Biochemist: The target is a heavy metal transport/detoxification protein from Thermotogae: MKVFIDGMTCNHCKIRVEKALAEIEGIKRAVVNLEGGFAVVETEKDIPVEVLKEVIENTGYTFVRIEN

The starting nanobody, numbered sequentially along its chain, is: QVQLVESGGGSVQAGGSLRLSCVASGDVDSIKNMGWFRQAPGKEREGVAALNTRDGTTYYADSVKGRFTVSLDNAKNTVYLQMNSLKPEDTALYYCAAARIFSRYFLLGNLKLYWGQGTQVTVSA

Structural biologist: All structures and changes in binding here are predictions, not measurements.

Biochemist: Do the nanobody mutations N110D and L111E cost us anything in binding?

Structural biologist: Yes, predicted binding drops sharply. In CDR3, N110 makes a backbone hydrogen bond with target E25 and rests against V51, while L111 grazes target E23, I24 and E25. The variant cannot be placed reliably. Adding acids beside these glutamates plausibly causes repulsion.

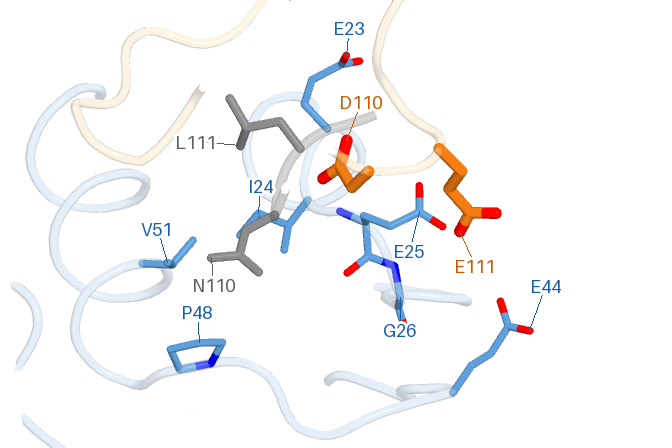
N110D and L111E overlaid on the baseline pose near target E23, E25 and V51, with old side chains gray, new ones orange and target residues blue. These views use one predicted model apiece and draw its polar contacts as dashes; the text follows the consensus of the predictions, so the two can differ.

Biochemist: Does the S103P and L111Y variant lose or gain affinity?

Structural biologist: It is predicted to lose a great deal, and its pose is uncertain. S103, also in CDR3, hydrogen-bonds to target E54, which proline cannot do, and tyrosine enlarges position 111. Either could be responsible.

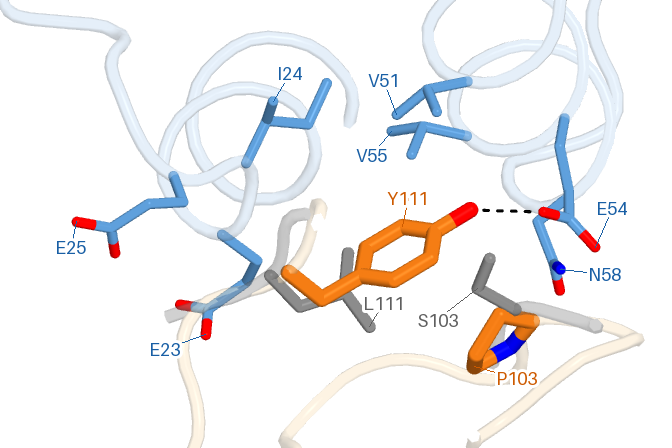
S103P and L111Y with target E23, I24, E25 and E54.

Biochemist: What is your best estimate for I101P: does it strengthen, weaken or preserve binding?

Structural biologist: Weakens, by this estimate. CDR3 residue I101 lies against target E23 and V55, whereas proline reaches only E23. Losing the hydrophobic contact with V55 is a likely cause, and proline may also constrain the loop.

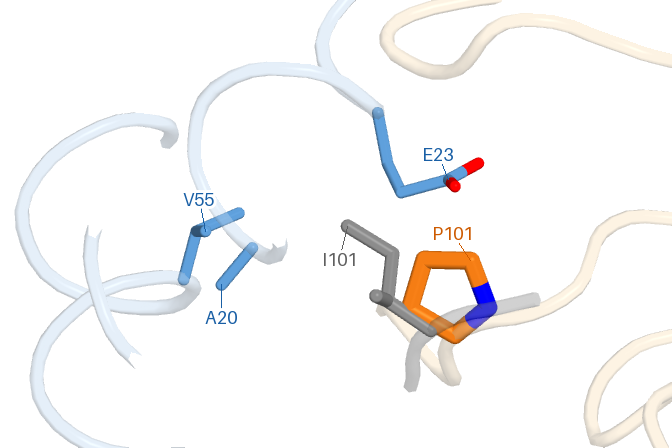
I101P with target A20, E23 and V55.

Biochemist: Do I101V and L111R make it bind better?

Structural biologist: No, much worse in the prediction, with no dependable pose. Valine shortens the side chain facing target V55, and arginine replaces the lightly touching L111. Opposite charge to the nearby glutamates is apparently not enough, though the mutations' effects are entangled.

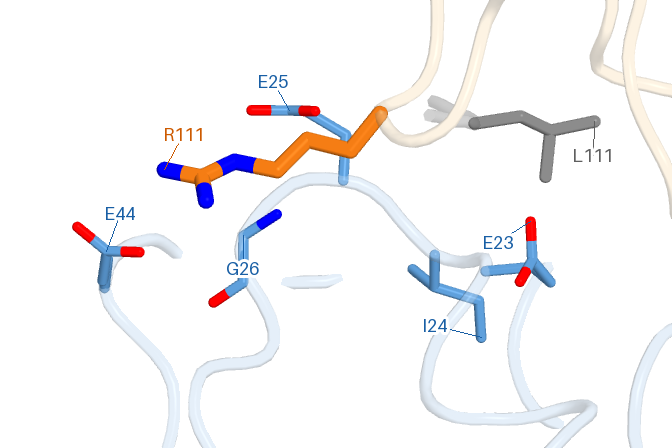
L111R overlaid on the baseline pose near target E23, I24 and E25.

Biochemist: Is there a cost to F102P, S103P and K112S?

Structural biologist: Yes, a large predicted loss, without a trustworthy pose. In the baseline, F102 hydrogen-bonds through its backbone to target N58. K112, further along CDR3, lies across target A22 through E25, bonding to the backbones of A22, E23 and I27. Serine lacks that reach and consecutive prolines could distort the loop, but I cannot apportion the blame.

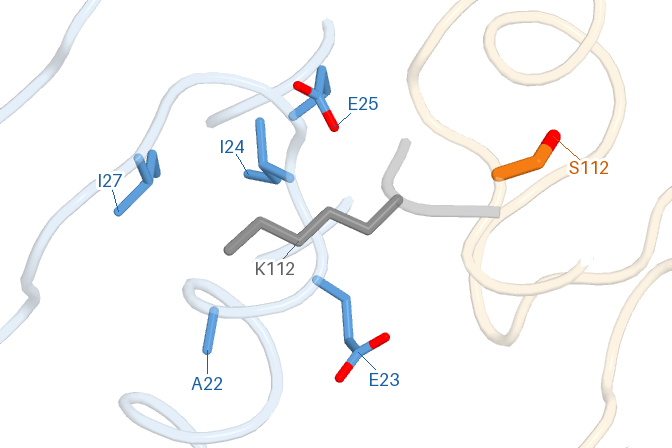
K112S overlaid on the baseline pose near target A22, E23 and I27.

Biochemist: Do we lose or gain affinity with R100K and L111V?

Structural biologist: Neither, as modelled, so the baseline stays. In CDR3, K100 still touches target E23 but loses arginine's salt bridge, and valine skims the same surface as L111. Nanobody Y114 gains a hydrogen bond to E23 and I101 reaches target A20, perhaps compensating, while K112 slips off E25.

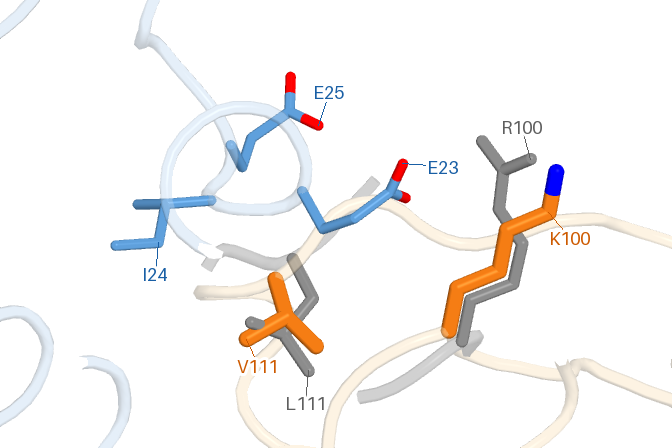
R100K and L111V with target E23, I24 and E25.

Biochemist: Would L111Y alone strengthen, weaken or preserve binding?

Structural biologist: Weakens it greatly, by this estimate, leaving no reliable pose. This mutation is therefore damaging without S103P. Leucine hardly touches the target, so contacts don't explain it; a compact aliphatic side chain may help shape CDR3.

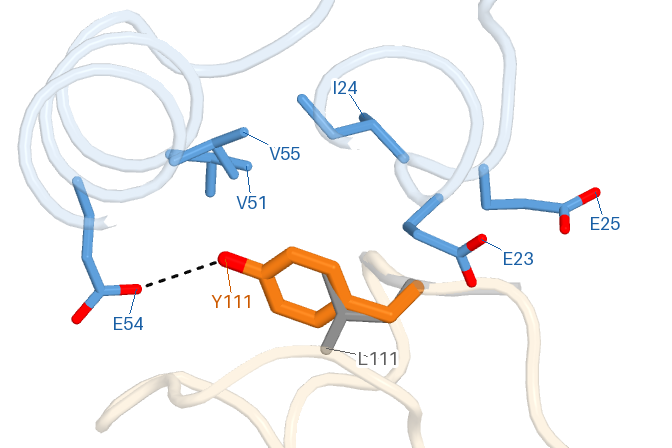
L111Y with target E23, I24 and E25.

Biochemist: Do I101V, F102L and Y105S improve binding?

Structural biologist: No, predicted binding is worse. V101 keeps target E23 and V55 and adds A20; L102 keeps the backbone bond and leans against target N58; Y114 bonds to E23. However, Y105 in CDR3 covers target E50, V51 and E54, and serine only brushes V51 and E54. I suspect the missing ring, though it is not isolated here.

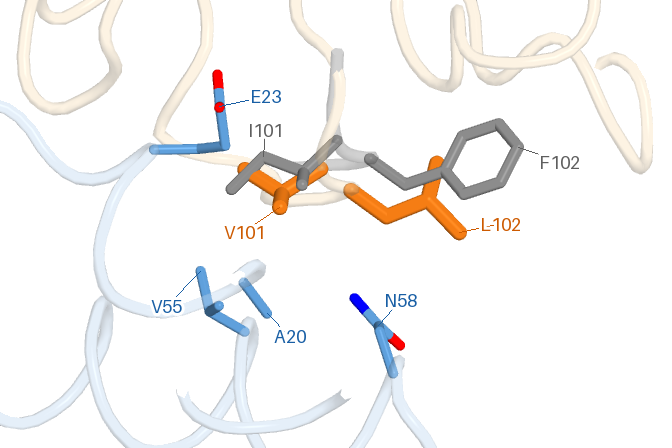
I101V and F102L with target A20, E23, V55 and N58.

Biochemist: Do F102I, S103M and G109R cost us anything?

Structural biologist: No cost; computed binding holds, and the baseline is unchanged. I102 keeps the backbone bond to target N58. M103 trades serine's hydrogen bond for packing against target V51, E54 and V55, which may offset Y105 losing its contacts. R104 and L111 settle against target E54 and I24, respectively. G109 grazes target E25 and K45, but arginine makes no lasting contact.

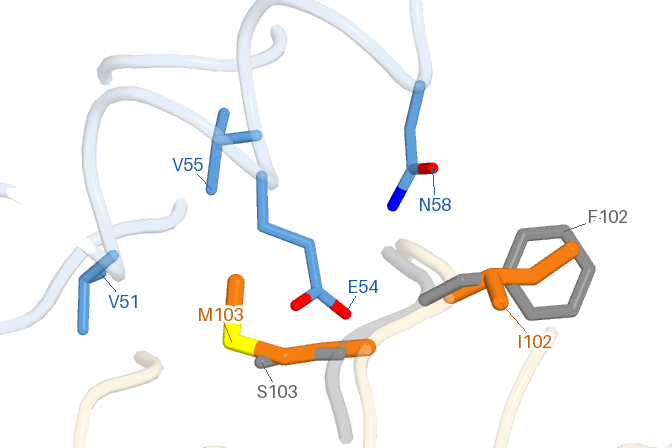
S103M and F102I with target V51, E54, V55 and N58.

Biochemist: Does the S103K, Y105S and L111H variant lose or gain affinity?

Structural biologist: It loses heavily in the prediction, and its placement is unreliable. It removes the serine hydroxyl that bonds to target E54, strips away the tyrosine ring and puts a polar ring at 111. Any of these could contribute.

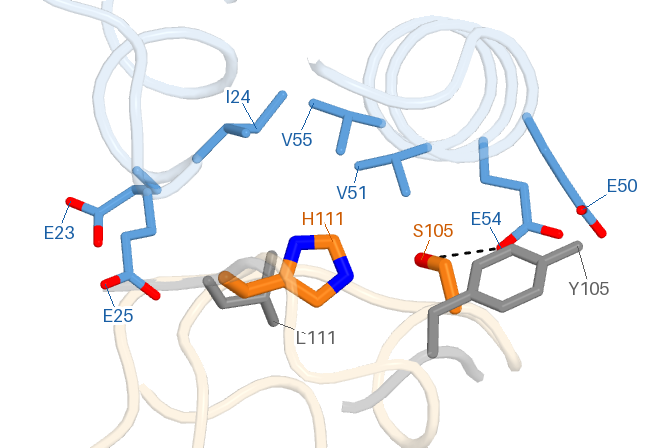
Y105S and L111H with target E23, E25, E50, V51 and E54.

Biochemist: Does R104T strengthen, weaken or preserve binding?

Structural biologist: Strengthens, by this estimate, and it becomes the baseline. R104 in CDR3 forms a salt bridge and a backbone hydrogen bond with target E54. Threonine keeps the backbone bond and replaces the bridge with a hydrogen bond and close packing. A short hydroxyl side chain may fit here better than a long, flexible cation.

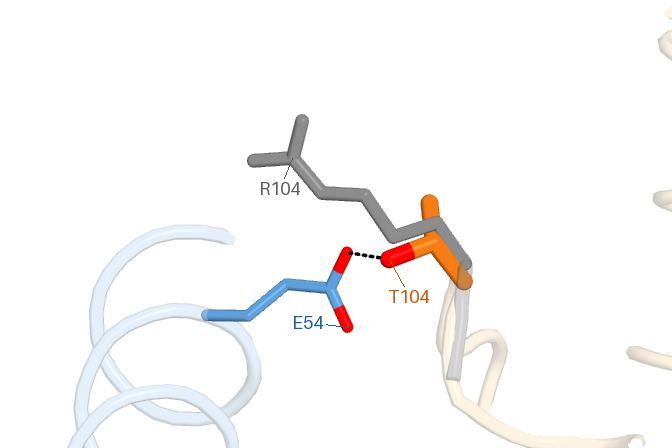
R104T with target E54.

Biochemist: Do K32R and L108N make it bind better?

Structural biologist: Yes, predicted binding goes up, and both join the baseline. Neither position 32 in CDR1 nor 108 in CDR3 steadily touches the target, before or after, so contacts don't explain the gain.

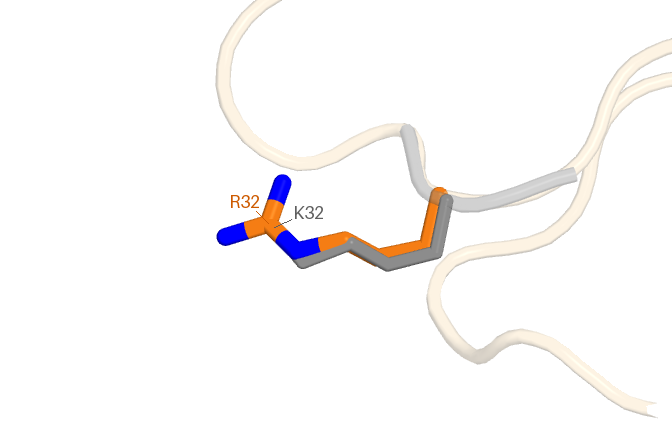
K32R, with no target residue close enough to draw.

Biochemist: Does N110K cost us anything?

Structural biologist: No cost; modelled binding holds, and the baseline keeps asparagine. Lysine retains both the backbone bond with target E25 and the contact with V51. Positive charge alone seems to add little here.

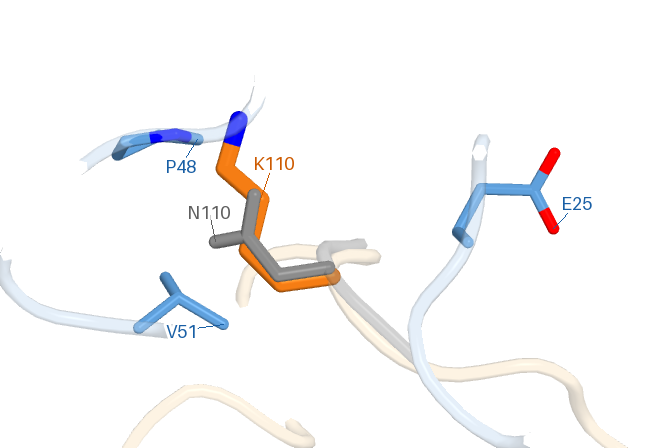
N110K with target E25, P48 and V51.

Biochemist: Do we lose or gain affinity with S103H?

Structural biologist: We lose much of the predicted affinity, along with any dependable pose. Serine bonds to target E54, but the larger methionine was tolerated alongside other mutations. Histidine's rigid, polar ring may fit poorly where a flexible chain can adapt.

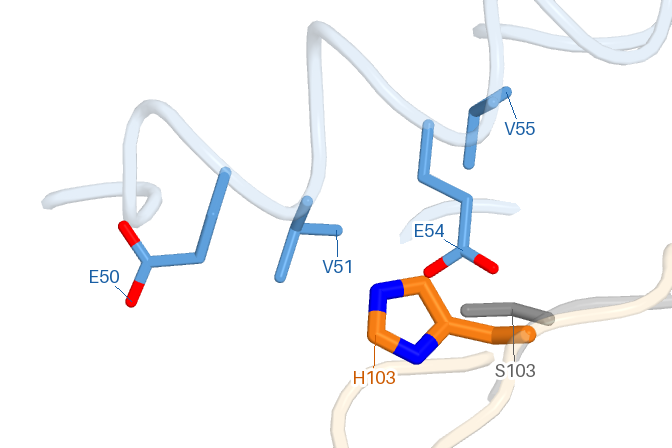
S103H with target E50, V51, E54 and V55.

Biochemist: What is your estimate for K112F?

Structural biologist: It weakens predicted binding severely, and the pose becomes uncertain. Phenylalanine cannot reproduce lysine's side-chain hydrogen bonds to the backbone of target A22 and I27. Together with the K112S variant, this suggests the site needs a long chain ending in a donor.

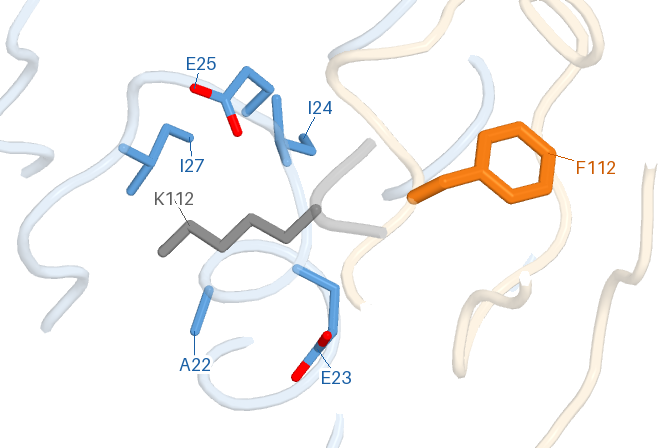
K112F overlaid on the baseline pose near target A22, E23 and I27.

Biochemist: Do T57R, N110R and L113T improve binding?

Structural biologist: Yes, computed binding rises, and all three are carried forward. R110 keeps the backbone bond with target E25 and the V51 contact, and also reaches P48, which lysine does not. That may help, but credit is uncertain: position 57 in CDR2 and 113 in CDR3 also change, though neither has steady target contact before or after.

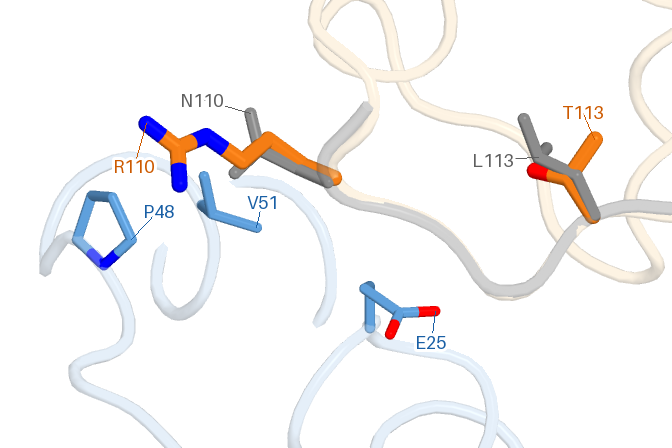
N110R and L113T with target E25, P48 and V51.

Biochemist: Is there a cost to Y105L and G109A?

Structural biologist: Yes, a large predicted loss. L105 still meets target E50 and V51 but not E54, and T104 also stops resting against E54. A109 skims target E25 as glycine does. Poorer coverage of E54 or a stiffer loop could contribute, but these modest contact changes don't fully explain the drop.

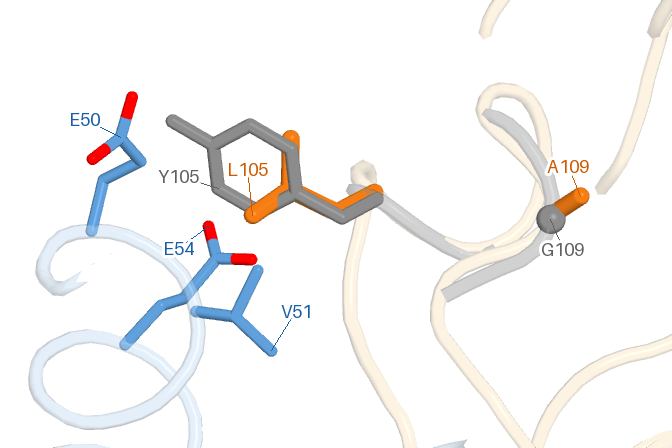
Y105L and G109A with target E50, V51 and E54.

Biochemist: Which design is best overall?

Structural biologist: The one carrying K32R, T57R, R104T, L108N, N110R and L113T. It is predicted to bind far better than the start, with a confidently modelled interface: QVQLVESGGGSVQAGGSLRLSCVASGDVDSIRNMGWFRQAPGKEREGVAALNTRDGRTYYADSVKGRFTVSLDNAKNTVYLQMNSLKPEDTALYYCAAARIFSTYFLNGRLKTYWGQGTQVTVSA

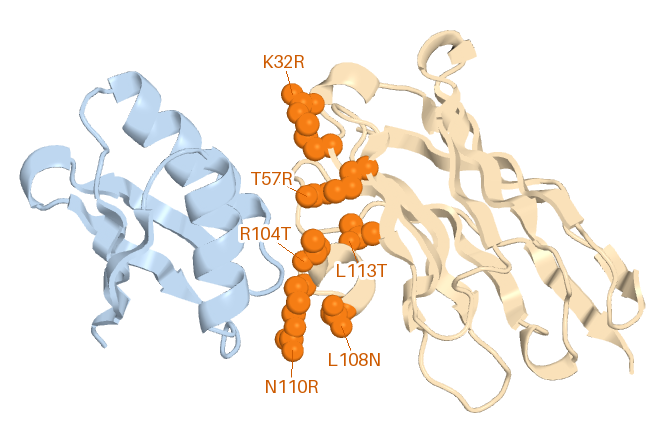
The final complex, with the target pale blue, the nanobody pale orange and side chains differing from the start as orange spheres.

Biochemist: What does this target want from a binder?

Structural biologist: The predictions favor a CDR3 that combines hydrogen bonds with hydrophobic packing on an acidic surface. They favor lysine at 112 for the backbone of target A22 and I27, and serine at 103 and threonine at 104 for target E54. Position 101 suits a branched aliphatic side chain against target A20, E23 and V55, and 105 suits tyrosine across target E50, V51 and E54.

Positions 102 and 110 bond through their backbones to target N58 and E25 and allow some variety, with arginine at 110 also reaching P48. Position 100 accepts arginine or lysine against target E23, and its salt bridge is absent from the best design. Position 111 is best kept leucine or valine.

The predictions argue against proline at 101, histidine at 103, tyrosine at 111 and phenylalanine at 112. Less certainly, because they come with other mutations, they also disfavor prolines at 102 and 103, acid at 110, charged or polar residues at 111 and smaller side chains at 105.